Q: An arginine sits in this site just where a helix gives way to a loop. Which protein is it in, and what is the binder?

A: The target is a type II secretion system protein GspE N-terminal domain-containing protein from Marispirochaeta, possibly just one domain of it. The binder is an antibody Fv. Nothing here has been made or assayed; structures and binding effects alike are predictions.

Q: The target sequence is: MKKKRVPIGKFLVARGLLSVEEERAVAEEQKNLDEDDYEAFGRIAVRKGFITAEAVKEAMKERSRLEKNA

The starting Fv is: VH: EVQLQQSGPGLVKPSQTLSLTCAISGDSVSSNRIIWNWIRQSPSRGLEWLGRTISRSSWSNDYAVSVKSRITINPDTSKNQFSLQLNSVTPEDTAVYYCARSVTTLGPSSGGYGMEVWGQGTMVTVSS VL: QAVVTQPASVSGSPGQSITISCTGTSSDVAILLFVSWYQQHPGKAPKLIIYEVSKRPSGISYRFSGSKSGNTASLTISGLQAEDEANYYCSSMYPLISFGGGTKVTVL

Predicted structure:
């Protein structure tokens, strides 16, 4: 079932886990990737050192919980 | 019981730097996933968030666009406090200034991202 | 820049329920993702009464409830009492933290 979903980058910013400037930097890098080099937003953010993989994982779980309860 | 106690001068001359401190008891300024905020309030503009500092490895300080060029927020671990410096003040910076604590910890027992603890407020007048 | 807007005032009689709206100035879904509400009596610091749209901190009366629908979050005060007379602010956490203009609640 497809539902409206808050993009993970905006979720991370709204939660205070990523700054607006960091979110922009990750989104810009993702936009510029070749199709063969695609990389998910969270993985780019972790690779750039802005957030830990653990924090991304927990944020994704919280986002999923909020979608169910909404 | 976390408490925030503010201090700093109530009168500052135009073009000078406004400096305030917020002393923390019942928590550490370096506590993981805690956000330390500054907010101000004036009759004409209501509540205005100014910026924050976050005690975690992935942070950067975030500042409101309106003050970003003039503001600095710094933690001081040795005194367990955090400070606000606002440069080049004008009478438009006259306000009551508040510090506040919020939590970014995820999970069912977190306090959420609301500002749950506030300092008592410091009235700052910018006048000749 | 206003991210959310609120009515300037709301009034009600003791025992009634009142509702204060907090409307996003754009349709970005992240604006109302984590809405908080603050109560402020004159001369005092704001007090958090609702976070994450609908959750009450410990010690906050069940008479305060929060919700959202579409592009509007709402604070409802049931069983209105004289002590509820105060200013009420909503806040958005996206893109940066911001407050609505505040709503003065008058108890008639």
């Amino acid at each position: 079932m497809k539902k409206k979903r808050v993009p993970i980058g905006k979720f991370l910013v709204a939660r205070g886990l990523l700054s607006v400037e960091e979110e922009r930097a990750v989104a810009e890098e993702q936009k510029n990737l070749d199709e063969d080099d695609y990389e998910a937003f969270g993985r780019i953010a972790v690779r750039k050192g802005f957030i830990t993989a653990e924090a991304v994982k927990e944020a994704m779980k919280e986002r999923s919980r909020l979608e169910k309860n909404a | 019981e976390v408490q925030l106690q503010q201090s700093g001068p109530g009168l500052v001359k135009p073009s000078q730097t406004l400096s305030l401190t917020c002393a923390i008891s019942g928590d550490s300024v370096s506590s993981n996933r805690i956000i330390w905020n500054w907010i101000r309030q004036s009759p004409s503009r209501g509540l205005e968030w100014l910026g924050r500092t976050i005690s975690r490895s992935s942070w950067s300080n975030d500042y409101a666009v309106s003050v970003k060029s003039r503001i600095t927020i710094n933690p001081d671990t040795s005194k367990n406090q955090f400070s606000l410096q606002l440069n080049s003040v004008t009478p438009e910076d006259t306000a009551v200034y508040y510090c506040a604590r919020s939590v970014t910890t995820l999970g069912p027992s977190s306090g959420g991202y609301g500002m749950e603890v506030w300092g008592q407020g410091t009235m700052v007048t910018v006048s000749s | 820049q206003a991210v959310v807007t609120q009515p300037a005032s709301v009034s009600g009689s003791p025992g009634q329920s009142i509702t204060i709206s907090c409307t996003g100035t754009s349709s970005d879904v992240a604006i109302l993702l984590f809405v908080s509400w603050y109560q402020q009596h004159p001369g005092k610091a704001p007090k958090l009464i609702i976070y994450e749209v609908s959750k009450r901190p410990s010690g906050i009366s069940y008479r305060f409830s929060g919700s959202k629908s579409g592009n509007t979050a709402s604070l409802t005060i049931s069983g209105l009492q004289a002590e509820d007379e105060a200013n009420y602010y909503c806040s958005s956490m996206y893109p940066l933290i911001s407050f609505g203009g505040g709503t003065k609640v008058t108890v008639l």

How are residues named?

A: Numbering is sequential along each chain. Antibody residues are marked heavy-chain or light-chain, and all others are the target's. Each step mutates the parent sequence, meaning the best design so far.

Q: What happens to binding with light-chain V29G, in CDR-L1?

A: It likely stays put, so the parent sequence remains. Glycine only grazes V6, where valine packed, and light-chain L33 also leaves V6. These contacts seem dispensable here.

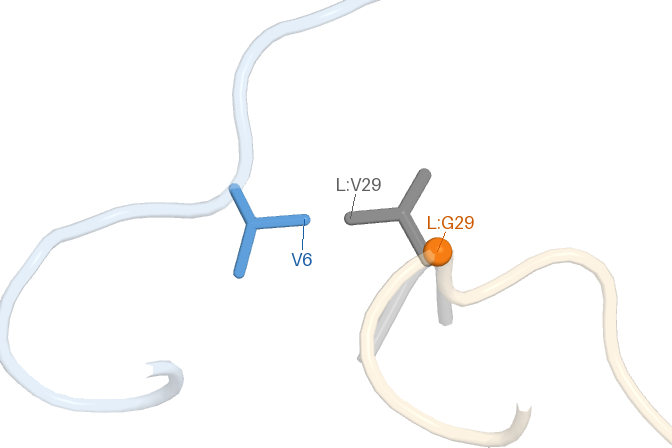
Light-chain V29G beside V6, with the old side chain gray, the new one orange and target residues blue. Throughout, dashed lines are the polar contacts of just the one model drawn; some don't hold up in repeat predictions, and the text doesn't count them.

Q: Would heavy-chain T104I/G111I with light-chain A30E be preferred over the parent sequence?

A: Yes, it is predicted to bind better and becomes the parent sequence. In CDR-H3, heavy-chain I104 covers R15, G16 and L17, where threonine reached only G16; heavy-chain position 111 still makes no lasting contact. Light-chain E30 trades K10 for K4 and V6. The pose shifts: heavy-chain R52 gains hydrogen bonds to the V13 and L18 backbone, while light-chain D28 loses its K10 salt bridge. No single mutation can take the credit.

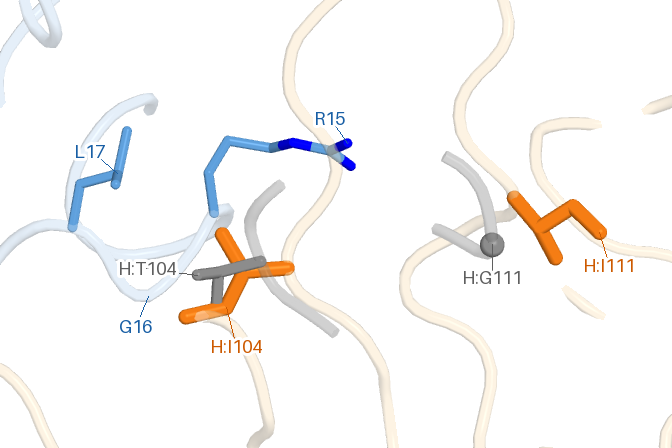
Heavy-chain T104I/G111I with R15, G16 and L17.

Q: What happens to affinity when heavy-chain P108E enters CDR-H3?

A: Predicted affinity holds steady, and the mutation is not kept. Glutamate, like proline, merely brushes R65, forming no salt bridge.

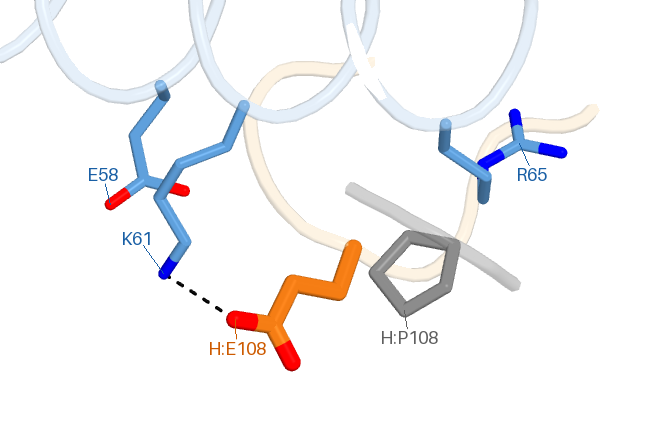
Heavy-chain P108E near E58, K61 and R65.

Q: Which way does binding move with heavy-chain Y113W and light-chain E30F/P95W?

A: Neither way, in the predictions, so the parent sequence stays. Light-chain F30 exchanges K4 for K10 and A14, and light-chain W95 exchanges A14 for V20 and E23. Heavy-chain W113 loosens tyrosine's packing on R15. Gains and losses may cancel.

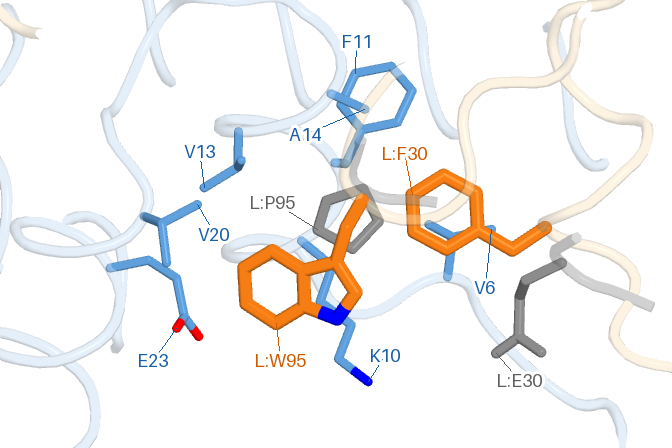
Light-chain E30F/P95W with V6, K10, F11, V13, A14, V20 and E23.

Q: What does light-chain M93D, in CDR-L3, do to binding?

A: Binding likely goes up, and this becomes the parent sequence. Aspartate hardly reaches A14, where methionine packed, while light-chain L33 gains packing on V6. A shorter side chain may let the neighboring loop settle, though the contacts do not establish that.

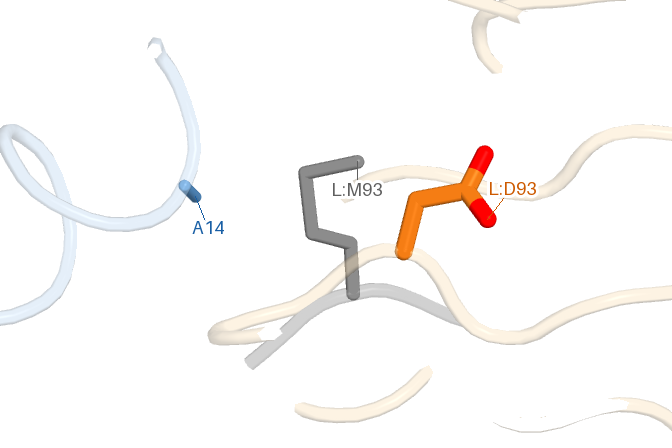
Light-chain M93D beside A14.

Q: Would heavy-chain R52W/I54F/L106E engage the target better?

A: No, the parent sequence is predicted to bind far better. The variant has no reliable pose, so its contacts cannot be read. The mutations remove the arginine bonded to V13 and L18, enlarge the residue against G16, and put an acid where leucine packed on L17 and the acidic E58. Any could contribute.

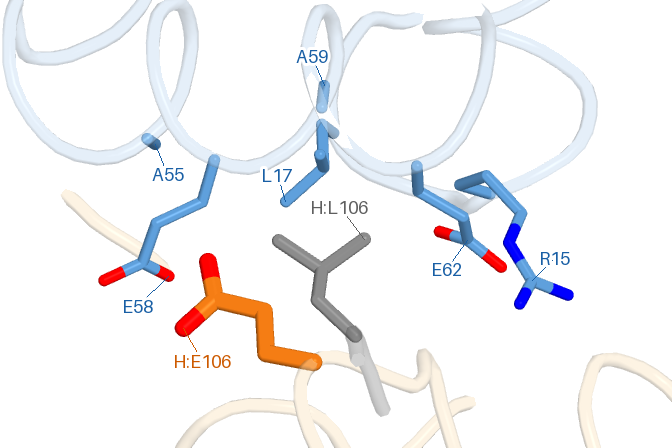
Heavy-chain L106E, laid onto the earlier design's pose, near L17, E58 and A59.

Q: How does affinity respond to light-chain L96M?

A: Computed affinity falls, so it is dropped. Leucine in CDR-L3 packs on V13 and V20; methionine keeps only V20. The branched shape may fit better, and a new hydrogen bond from heavy-chain T105 to R15 does not compensate.

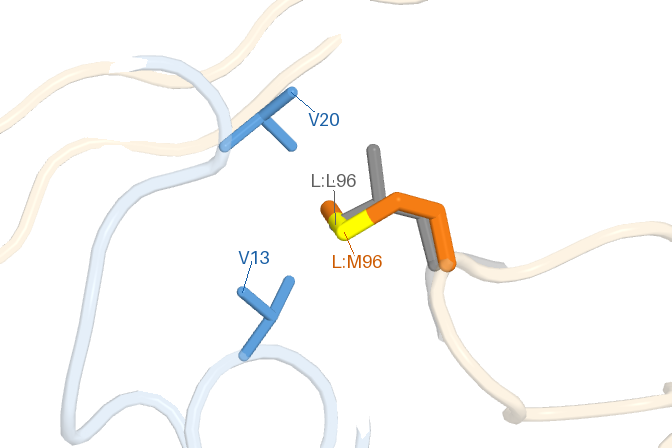
Light-chain L96M with V13 and V20.

Q: In which direction does heavy-chain E116D shift binding?

A: No shift is predicted, and the parent sequence stands. Neither acid makes lasting target contact from this CDR-H3 position, although heavy-chain I104 slips off L17.

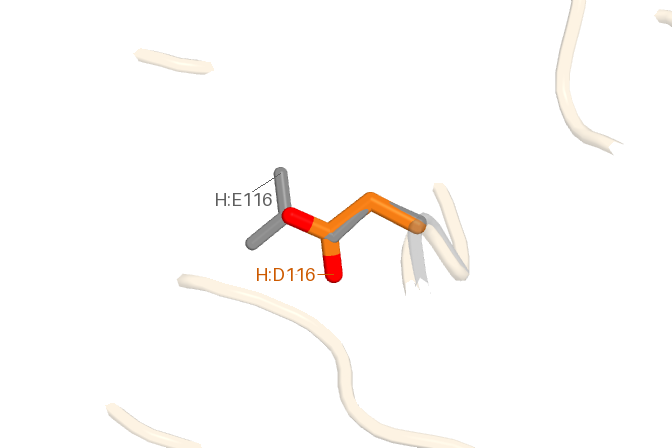
Heavy-chain E116D, with no target residue close enough to draw.

Q: What happens to binding with light-chain E30I?

A: It likely goes down, so glutamate stays. Isoleucine packs on V6 and K10, whereas glutamate only skims K4, but light-chain Y94 loses V6. An acid may suit this lysine-rich stretch, although phenylalanine was tolerated here alongside other mutations.

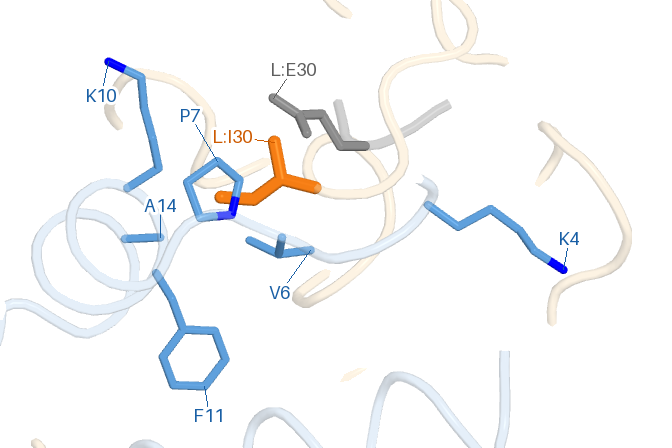
Light-chain E30I near K4, V6 and K10.

Q: Would heavy-chain R52K, in CDR-H2, be preferred?

A: No, the parent sequence is expected to bind far better. Lysine keeps the charge but loses the backbone hydrogen bonds to V13 and L18. Heavy-chain I54 also leaves G16, and light-chain L33 leaves F11. Arginine's broad guanidinium group can probably bridge carbonyls that lysine's amine cannot.

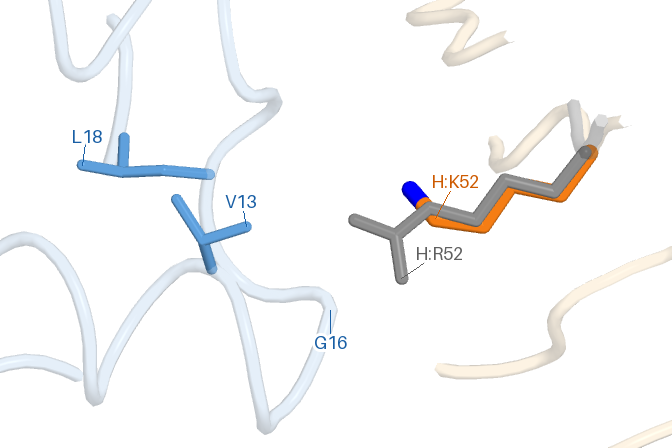
Heavy-chain R52K with V13, G16 and L18.

Q: What happens to affinity with heavy-chain G112P?

A: Predicted affinity rises, giving a new parent sequence. Neither residue has lasting target contact, but light-chain D28 gains packing and a salt bridge with K4. Proline may stiffen CDR-H3 in a useful shape; the contacts offer no direct explanation.

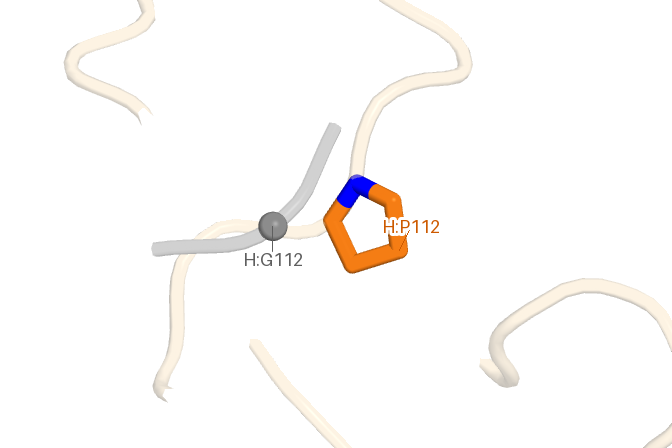
Heavy-chain G112P, with no target residue close enough to draw.

Q: Which way does binding go with heavy-chain R52W alone?

A: Sharply downward in the predictions, so it is discarded. Tryptophan just grazes V13, losing arginine's backbone bonds, and heavy-chain R56 swaps its bond to F50 for one to G16. As with lysine, the missing guanidinium is the likely cause. This mutation might alone explain the earlier triple's outcome.

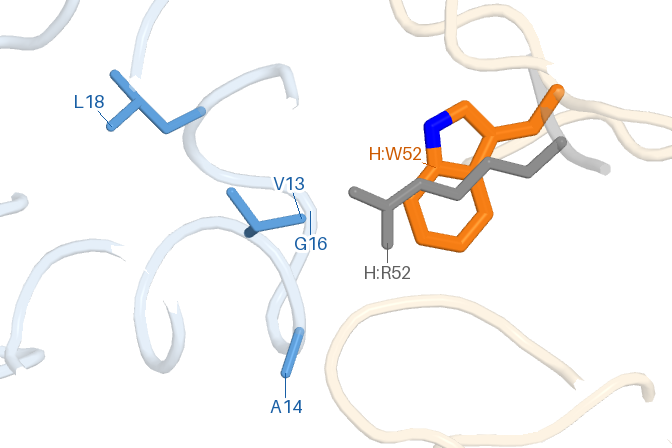
Heavy-chain R52W with V13, A14, G16 and L18.

Q: What becomes of binding with heavy-chain R56H/S60Q and light-chain V29R?

A: It likely goes down, leaving the parent sequence in place. In CDR-H2, heavy-chain H56 keeps arginine's bond to the F50 backbone but loses L17 and the E22 salt bridge. Heavy-chain Q60 hydrogen-bonds to S19, which serine only brushed. Light-chain R29 leaves V6, and its neighbors lose backbone bonds to K4. The blame cannot be apportioned.

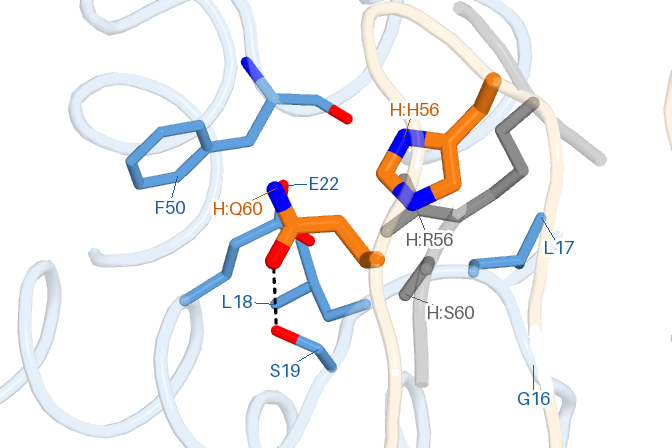
Heavy-chain R56H/S60Q with L17, S19, E22 and F50.

Q: Would heavy-chain I104R be favored over the parent sequence?

A: No, the parent sequence binds better in the model. Arginine adds a hydrogen bond to the G16 backbone but gives up packing on L17, and the K4 salt bridge disappears. A nonpolar side chain probably suits this spot better.

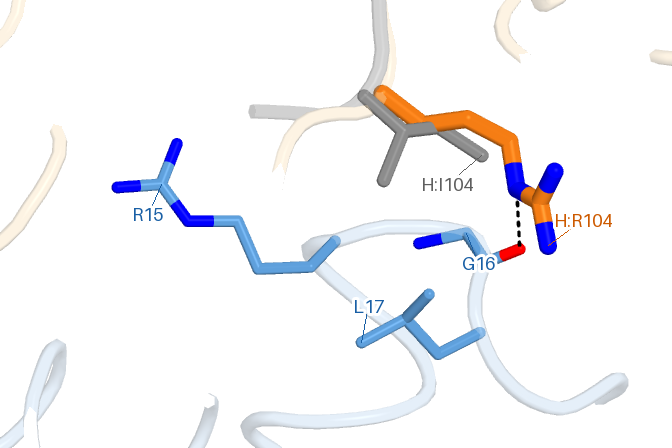
Heavy-chain I104R with R15, G16 and L17.

Q: How does affinity change with heavy-chain R56F?

A: It is predicted to fall, so arginine stays. Phenylalanine still packs on L17 but cannot supply the hydrogen bonds to the L17 and F50 backbone or the E22 salt bridge. Histidine also lost that bridge, suggesting that charge and reach both matter.

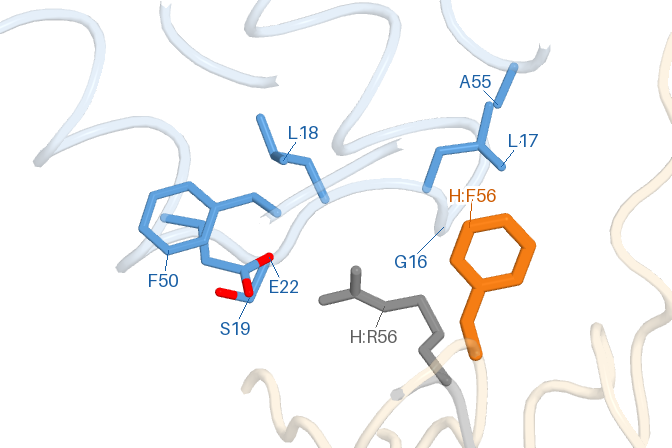
Heavy-chain R56F with L17, E22 and F50.

Q: In which direction does heavy-chain L106Y move binding?

A: Downward, by prediction, and it is not kept. Tyrosine retains L17 and E58 but trades A59 for A55, while heavy-chain R56 loses its backbone bonds. The larger ring may disturb the fit nearby.

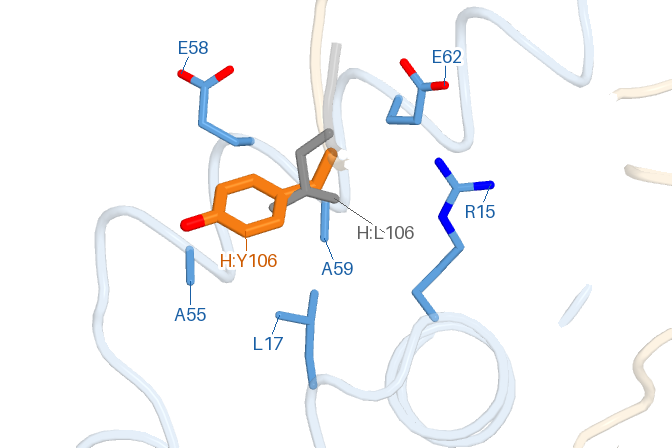
Heavy-chain L106Y with L17, A55, E58 and A59.

Q: What happens to binding with heavy-chain Y113P and light-chain F34Y/L96F?

A: It likely drops steeply, so the parent sequence stays. Heavy-chain P113 loses tyrosine's bond to the A14 backbone and most contact with R15. Light-chain Y34 leaves F11 and A14 for R15, while light-chain F96 adds V13 to V20. Heavy-chain R56 loses its backbone bonds too. No mutation is isolated.

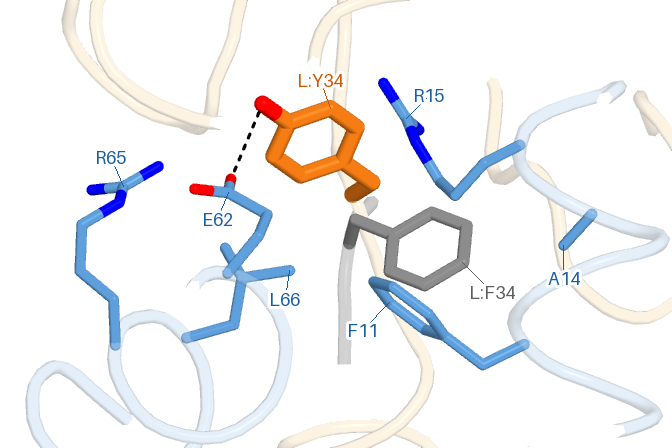
Light-chain F34Y with F11, A14, R15 and L66.

Q: Which design is best overall?

A: The one carrying heavy-chain T104I/G111I/G112P and light-chain A30E/M93D. It has a confidently modelled interface and is predicted to bind far better than the start.

Its sequence is: VH: EVQLQQSGPGLVKPSQTLSLTCAISGDSVSSNRIIWNWIRQSPSRGLEWLGRTISRSSWSNDYAVSVKSRITINPDTSKNQFSLQLNSVTPEDTAVYYCARSVITLGPSSIPYGMEVWGQGTMVTVSS VL: QAVVTQPASVSGSPGQSITISCTGTSSDVEILLFVSWYQQHPGKAPKLIIYEVSKRPSGISYRFSGSKSGNTASLTISGLQAEDEANYYCSSDYPLISFGGGTKVTVL

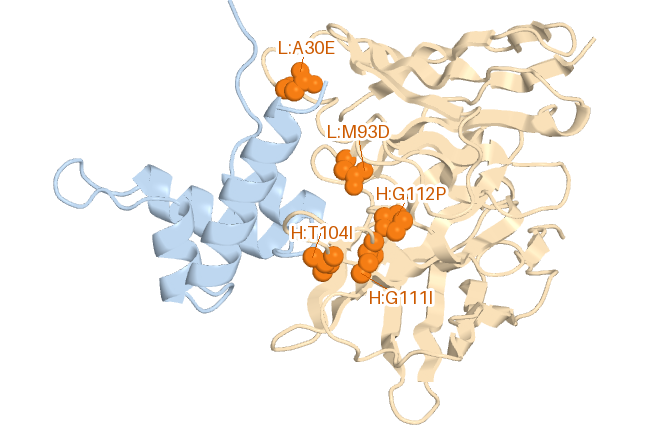
The final complex, with the target pale blue, the binder pale orange and side chains differing from the start as orange spheres.

Q: What does this target want from a binder?

A: The predictions favor arginines that reach the exposed backbone around the loop after R15. Heavy-chain R52 matters most clearly, bonding to V13 and L18, while heavy-chain R56 bonds to L17 and F50 and pairs with E22.

They also favor branched nonpolar residues: heavy-chain I104 and L106 against L17, and light-chain L96 against V20. Heavy-chain Y113 and light-chain F34 cover the helix around A14, though neither is tested alone. Acids suit light-chain positions 30 and 93, and proline suits heavy-chain position 112, for less certain reasons.

They argue against replacing either arginine, even with lysine at heavy-chain position 52, and against putting arginine at heavy-chain 104 or tyrosine at heavy-chain 106. Extra hydrophobic contact is no guarantee of better predicted binding.